# A minibinder against dual specificity protein phosphatase 15

The target was dual specificity protein phosphatase 15 from Brachionus.

Target sequence: MGSGMSRVLPGLYIGSLKDSQDRAQMKSNRITHVVSIIEGARPNTSFKEVKYFCIDASDSPHQDLQQYFLETIEFVHRARVLENGNVLIHCLAGVSRSVTIGIAYMMTCTDLSYEKCLNAVRGARKIANPNFGFQRQLQVYEFTRVKTARWRLNKNFGQSKYDDEKVCKENIESFWRQFDRKKIAW

Starting binder: DRKIRYYAFLFDLFLESLKRYLKEQNNSKKARKLVSKAIRQFFKSARSKLGPKKFKKFLKKLRKR

Folding the sequences together gives this model.
């Protein structure tokens, strides 16, 4: 279990701060772009050729992450689709902030609901658990902004080489298999 | 029933998020008020999604824990 970052889509990983500092993982997963969501986020100068998008944010239900969704989504999608890159989205533990941004992206590059995207992430990363405020922000995004964001993403980038919805559905099936195996726990 | 088990699982994760928040806020009165509102919203949503019959069973399952 040396690797800590989780692949949630082709070219998209979610992980912890420790994962983002791990040269072996960064190299083996060919990470070219990093979204960093921690207090005081700044580029890691040890990775000179990696492109950073830094969000200074706490893991608080009061923290507005919605304000960063559209910019971050564009950064991630450009990296994956136009720049043949691999993106790591990380926070401190890879449980809440990074998962939130990852779900917002997945909701936008697919037609899947918030709940399905969360379960897709959990299928690949069991510990995924955005705080209750971030979950509310994702629900608001779904009802108010996601349709416009999907249209804009398609307009700006066209059809992706990736079948992200298929991969999400496979991860959702993985989530239910894992959940069903734990039936005696409930 | 898988749906009842799923909502119990969601509740456990929700509780972890609430406990972390209260700890960070030193159990302040403002934090407790936000948590109470969040709990009411969770159960309102669960009742809507499960329906009255399954919601009663869900509540019974939570009380046994």
């Amino acid at each position: 279990m040396g690797s800590g970052m989780s692949r949630v889509l082709p070219g998209l990983y979610i992980g912890s701060l420790k994962d983002s500092q791990d040269r072996a993982q960064m190299k083996s997963n060919r990470i070219t772009h990093v979204v960093s969501i921690i207090e005081g986020a700044r580029p890691n100068t040890s990775f000179k050729e990696v492109k950073y998008f830094c969000i200074d944010a706490s893991d608080s239900p009061h923290q507005d992450l919605q304000q960063y969704f559209l910019e971050t989504i564009e950064f991630v999608h450009r990296a994956r689709v136009l720049e043949n890159g691999n993106v790591l989205i990380h926070c401190l533990a890879g449980v809440s902030r990074s998962v939130t941004i990852g779900i917002a992206y997945m909701m936008t590059c697919t037609d899947l609901s918030y709940e399905k995207c969360l379960n897709a992430v959990r299928g690949a990363r069991k510990i995924a658990n955005p705080n209750f405020g971030f979950q509310r922000q994702l629900q608001v995004y779904e009802f108010t902004r996601v349709k416009t964001a999907r249209w804009r993403l398609n307009k700006n980038f066209g059809q992706s080489k990736y079948d992200d919805e298929k991969v999400c559905k496979e991860n959702i099936e993985s989530f239910w298999r894992q959940f069903d195996r734990k039936k005696i726990a409930w | 029933d898988r749906k009842i088990r799923y909502y119990a699982f969601l509740f456990d994760l929700f509780l972890e998020s609430l406990k972390r928040y209260l700890k960070e806020q030193n159990n302040s009165k403002k934090a407790r008020k936000l948590v109470s509102k969040a709990i009411r919203q969770f159960f309102k949503s669960a009742r809507s999604k499960l329906g009255p019959k399954k919601f009663k069973k869900f509540l019974k399952k939570l009380r046994k824990r």

All structures and binding outcomes here were predicted by computation, and none was measured in an assay.

## Helix 1 and the target's aromatic patches

Step 1 was R2Y+Y21W+K61I. On binder helix 1, R2 lay against target W176 and F179 and formed a salt bridge with D180, while Y21 rested on target P61, H62 and F132, hydrogen-bonding to H62. Binder K61, on helix 3, had no lasting contact. In silico, the swaps lowered affinity sharply. Y2 kept only target W176, W21 lost target F132 and the hydrogen bond, and I61 grazed target W186. The lost polar bonds probably mattered, though the blame could not be divided.

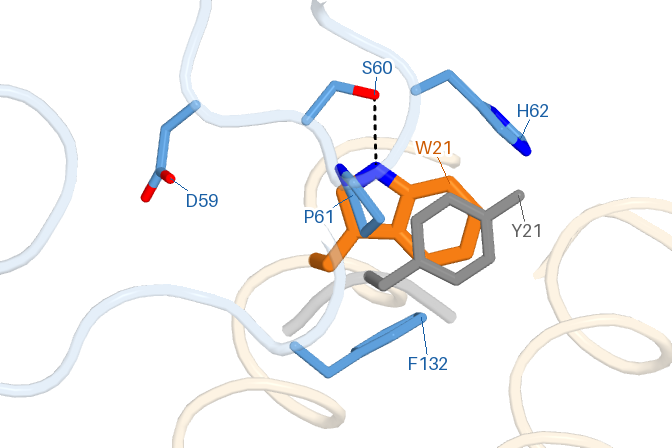
Y21W beside target P61, H62 and F132, with the old side chain gray, the new one orange and target residues blue. Each close-up shows one of several predicted models, with close polar atoms joined by dashes; the text follows the consensus of the predictions, so the two can differ.

Step 2, E16N, replaced a helix 1 glutamate that only brushed target N129. This sequence was predicted to bind more loosely. N16 made no lasting contact, and so small a change did not explain the loss.

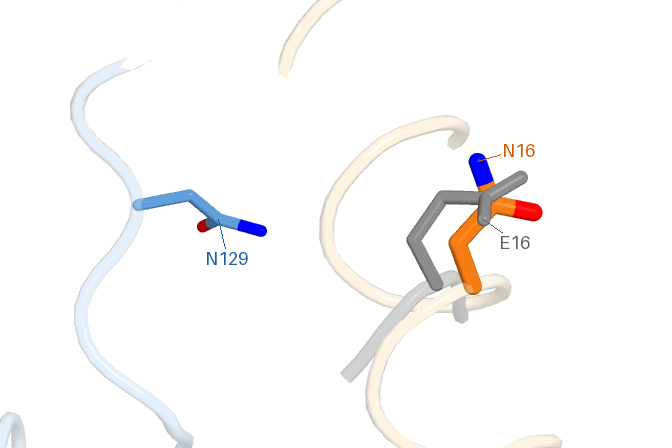
E16N with target N129.

Step 3, R2F, changed only the arginine that met target W176, F179 and D180. The computed binding call was a loss. F2 still lay against both aromatic rings but could not pair with the aspartate, suggesting that the salt bridge was worth keeping.

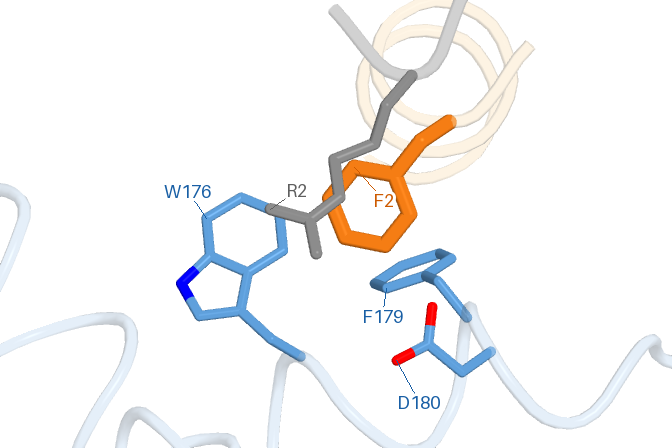
R2F with target W176, F179 and D180.

Step 4, A8V, enlarged a helix 1 residue with no stable target contact. The modelled interaction was essentially preserved. V8 also stayed clear of the target, and the starting design remained the running best.

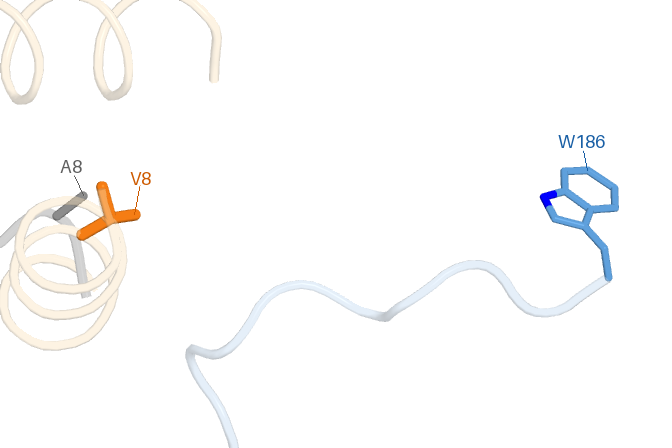
A8V with target W186.

Step 5 was F14W+L18Y+Y21H. All three original helix 1 residues leaned on target F132, with Y21 also engaging target P61 and H62. Here the swaps greatly lowered predicted binding. W14 only skimmed target F132, Y18 lost contact, and H21 kept target P61 and F132 but not H62. Binder R65 picked up target W186, which apparently could not offset the combined disruption.

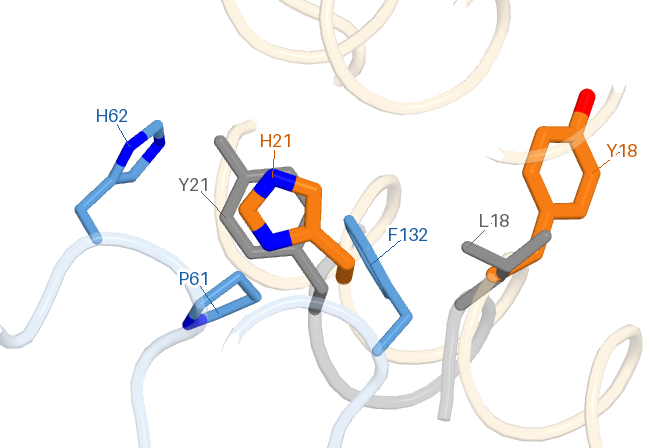
Y21H and L18Y with target P61, H62 and F132.

## The target's N129 loop and R122

Step 6 altered the binder by S17Q, at a helix 1 serine that hydrogen-bonded to the backbone of target F132. Its predicted grip tightened. Q17 kept that bond, added others to target N129 and the P130 backbone, and lay against N131, although binder A38 lost target F132. The longer amide side chain probably reached loop groups that serine could not. S17Q joined the running best.

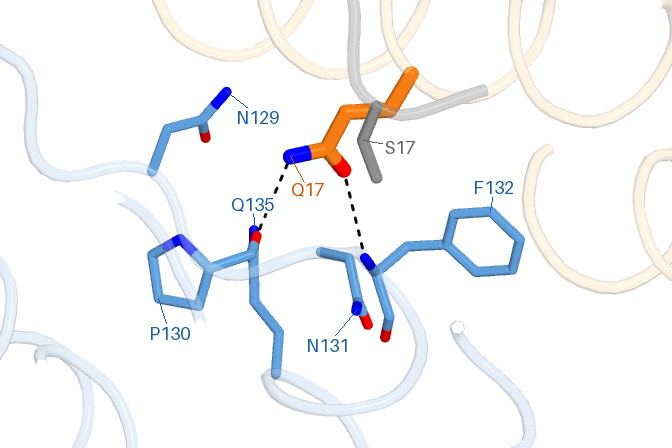
S17Q with target N129, P130, N131 and F132.

Step 7, L10F, replaced a helix 1 leucine that grazed target R122. In silico, affinity fell steeply. F10 pressed against target R122 and F175, while binder F9 lost both and binder Y6 lost its hydrogen bond to target E115. Binder K3 gained target W176, and binder K37 approached the similarly charged target R136. The new ring may have crowded its neighbor out of a useful site.

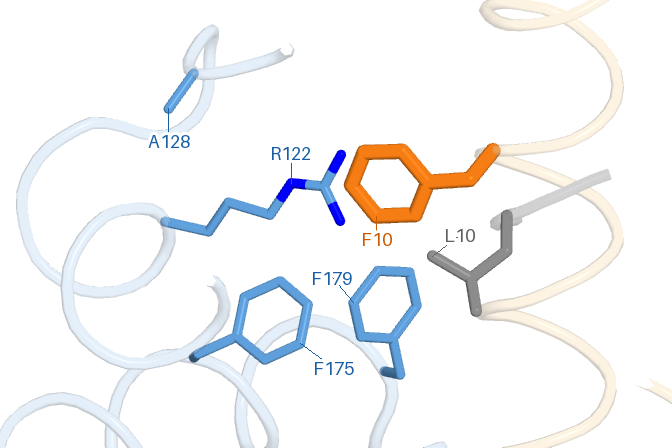
L10F with target R122, F175 and F179.

Step 8 was F9M+L10W+Y21R. Binder F9 had rested on target R122, F175 and F179, L10 had brushed target R122, and Y21 had held target P61, H62 and F132. The sequence was predicted to bind far more loosely. It could not be placed reliably on the target, so no contact-based explanation was possible.

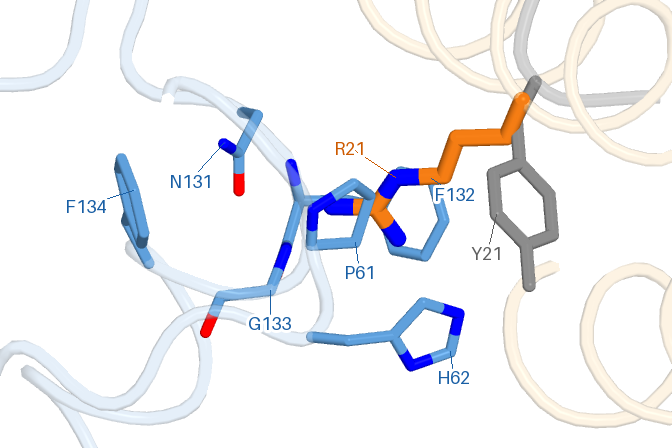
Y21R, laid onto the earlier design's pose, with target P61, H62 and F132.

## Around target P61, H62 and F132

Step 9, L34K, changed a helix 2 leucine that sat against target F132. The computed binding call was a large loss. K34 left that ring and merely brushed target H62. Elsewhere, binder Q17 settled against target N129, and binder R5 neared the positive target R181. A charged amine was probably a poor replacement for nonpolar cover on the phenylalanine.

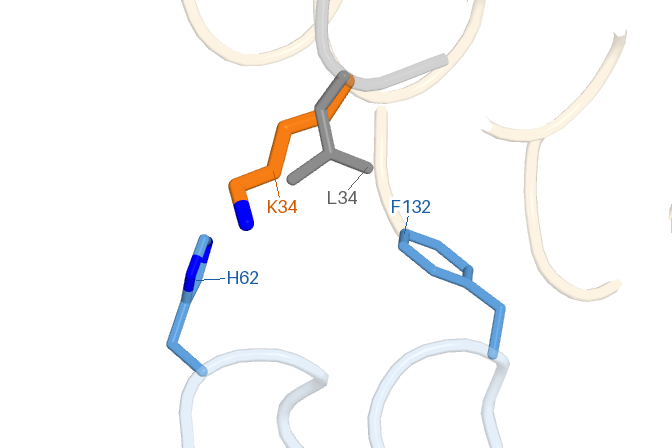
L34K with target H62 and F132.

Step 10 was R2Y+Q17N+R20V, all on helix 1. R2 had engaged target W176, F179 and D180, Q17 had spanned target N129 to F132, and R20 had grazed target D59. In this variant, the modelled interaction was much weakened. Y2 kept the aromatic contacts without the salt bridge, the shorter N17 lost the bond to the target F132 backbone, and V20 made no lasting contact. The missing salt bridge echoed step 3, but any of the swaps could have contributed.

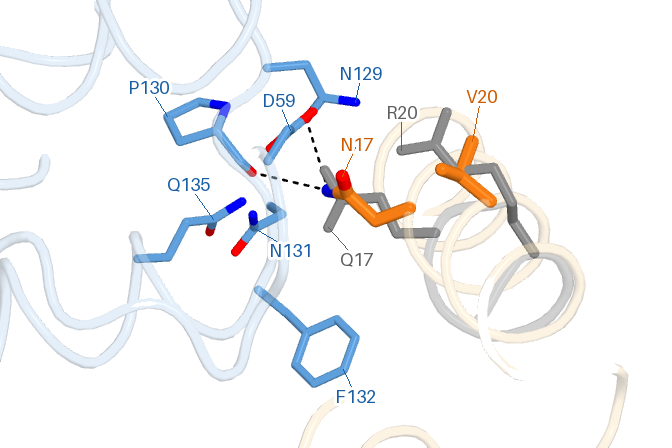
Q17N and R20V with target D59, N129, P130 and F132.

Step 11, Y21S, removed the ring that lay across target P61, H62 and F132 and hydrogen-bonded to H62. Here the swap lowered predicted binding severely. S21 made no stable contact, binder L34 lost target F132, and binder Y6 lost its hydrogen bonds to target E115 and N119. New contacts from binder L13 to target N129 and binder Q17 to target F132 did not compensate. Tyrosine seemed to seat the helix by supplying both a broad ring and a far-reaching hydroxyl.

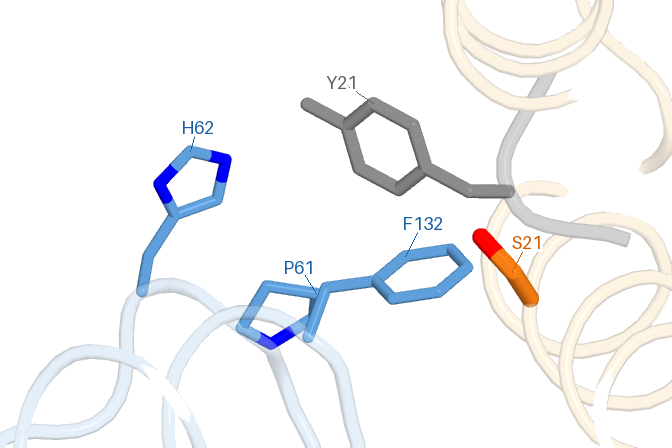
Y21S with target P61, H62 and F132.

Step 12 altered the binder by F9W+E16G+L34F. F9 had lain against target R122, F175 and F179, E16 now had no steady partner, and L34 had touched target F132. The predicted grip tightened. W9 kept the same partners with a larger ring, G16 stayed free, and F34 reached target P61 and H62 as well as F132. Binder A38 also regained target F132. Fuller aromatic packing was a plausible cause, though no swap was isolated. All three entered the running best.

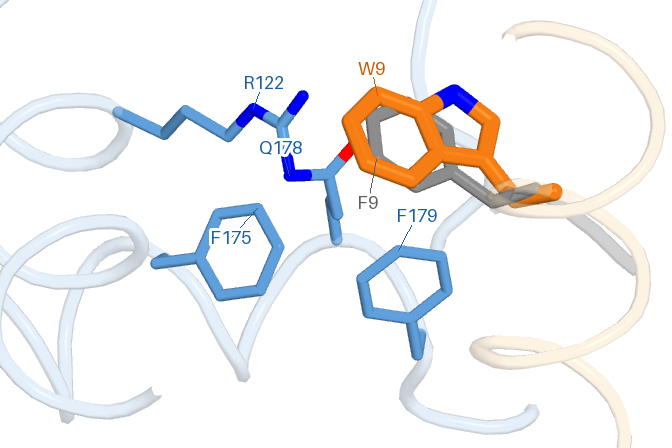
F9W with target R122, F175 and F179.

Step 13, L18I, changed a helix 1 leucine that leaned on target F132. In silico, the swap raised affinity. I18 itself had no lasting contact in this model, but binder Q41 on helix 2 now met target R136. The different branching may have adjusted how the helices sat, though the local contacts did not explain the gain. L18I was carried forward.

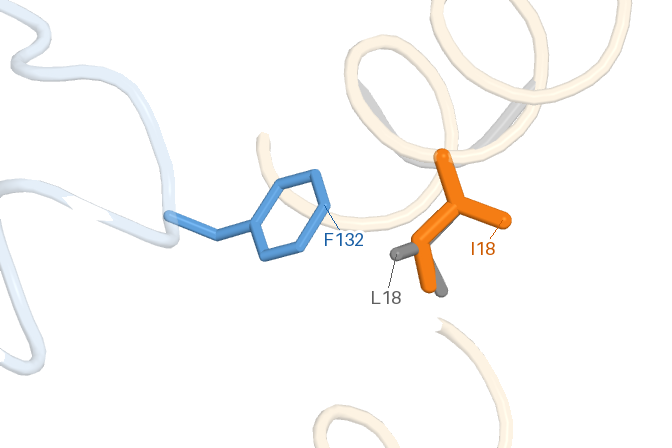
L18I with target F132.

## Polar contacts along helix 1, and helix 3

Step 14, R5E, reversed the charge of a helix 1 arginine that hydrogen-bonded to the target F179 backbone and lay near target R181. The sequence was predicted to bind about as tightly, and the running best stood. E5 only skimmed target F179. Relief from charge repulsion may have balanced the lost bond.

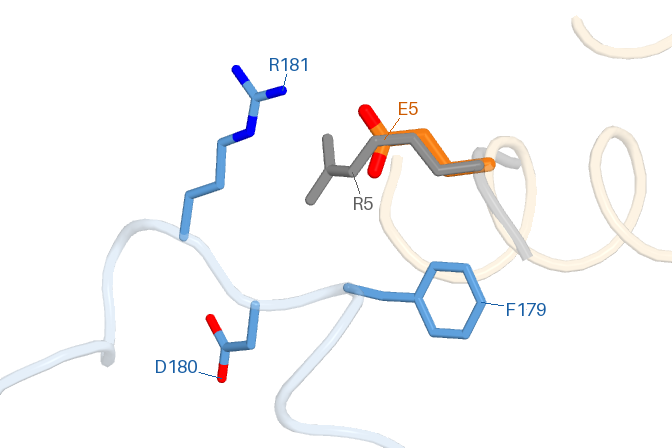
R5E with target F179, D180 and R181.

Step 15, Q17Y, replaced the glutamine bonded to target N129 and the backbones of P130 and F132. The computed binding call was a loss. Y17 lay along target N129 to F132 but hydrogen-bonded only to the N129 backbone. Binder R5 traded its backbone bond for a salt bridge with target D180, binder W9 and L13 gained packing, and binder Y6 lost some. The loop appeared to reward well-placed hydrogen bonds over bulk.

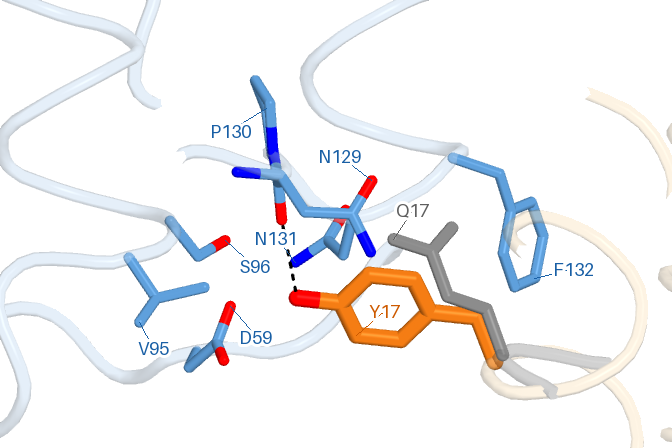
Q17Y with target N129, P130, N131 and F132.

Step 16, L62I, changed a helix 3 leucine with no stable target contact. The modelled interaction was roughly preserved. I62 likewise stayed off the interface, which probably explained the result, and the swap was not kept.

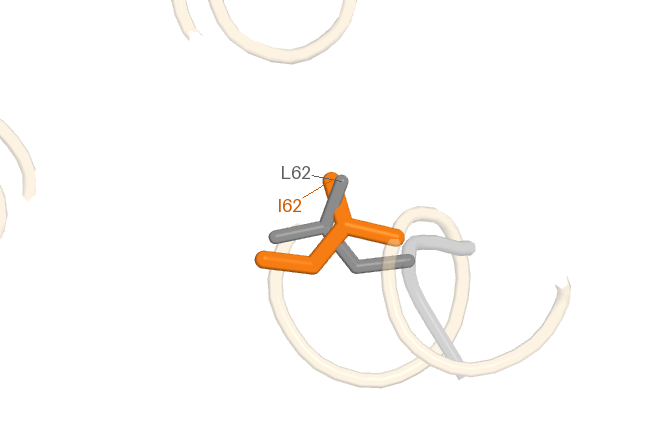
L62I, with no target residue near enough to draw.

Step 17, L13K, replaced a helix 1 leucine that lightly touched target R122 and N129. Here the swap kept predicted binding about steady. K13 grazed only target N129, suggesting a peripheral position, and the running best was unchanged.

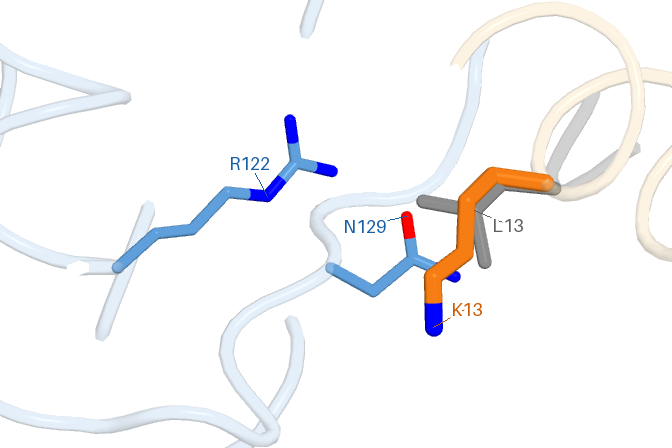
L13K with target R122 and N129.

Step 18 altered the binder by L10R, at the leucine that brushed target R122. Its predicted grip tightened. R10 formed a salt bridge with target E115, despite lying near the positive target R122. Binder Y6 lost its hydrogen bond to that glutamate, binder W9 gained target I184, and binder R5 exchanged its backbone bond for a salt bridge with target D180. Unlike phenylalanine, the flexible arginine apparently found a complementary charge without displacing binder residue 9. L10R was kept.

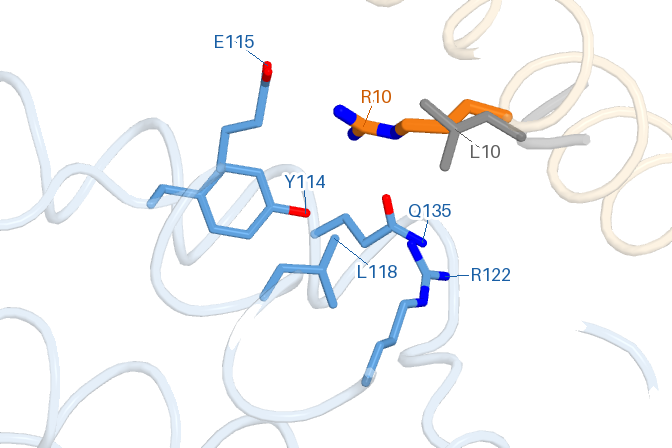
L10R with target E115, L118 and R122.

## The whole interface

The best design overall carried F9W+L10R+E16G+S17Q+L18I+L34F. It was predicted to bind far better than the start, with a confidently modelled interface.

Final binder: DRKIRYYAWRFDLFLGQIKRYLKEQNNSKKARKFVSKAIRQFFKSARSKLGPKKFKKFLKKLRKR

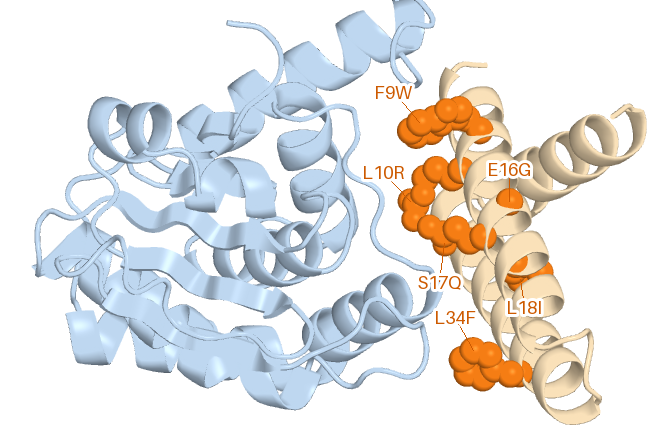
The final complex, with the target pale blue, the binder pale orange and side chains that differ from the start as orange spheres.

The predictions favored aromatic and nonpolar cover over target P61, H62 and F132. Binder Y21 was central, and every variant lacking it fared far worse. Binder F14, F34 and A38 completed the patch, along with I18, which did touch target F132 in the final model. At the adjacent N129 loop of the target, glutamine at binder position 17 outperformed serine and tyrosine, probably through its reach and hydrogen bonding.

Around target F175, W176 and F179, the favored design placed the rings of binder Y6 and W9. Arginines flanked them, with binder R2 paired to target D180 and binder R10 to target E115. Binder positions 5, 8, 13 and 62 tolerated the swaps tried.

The predictions argued against aromatic rings at binder positions 2, 10 and 17, against lysine at 34, and against replacing Y21. They favored added bulk only where it extended the existing packing or supplied a polar partner for the target.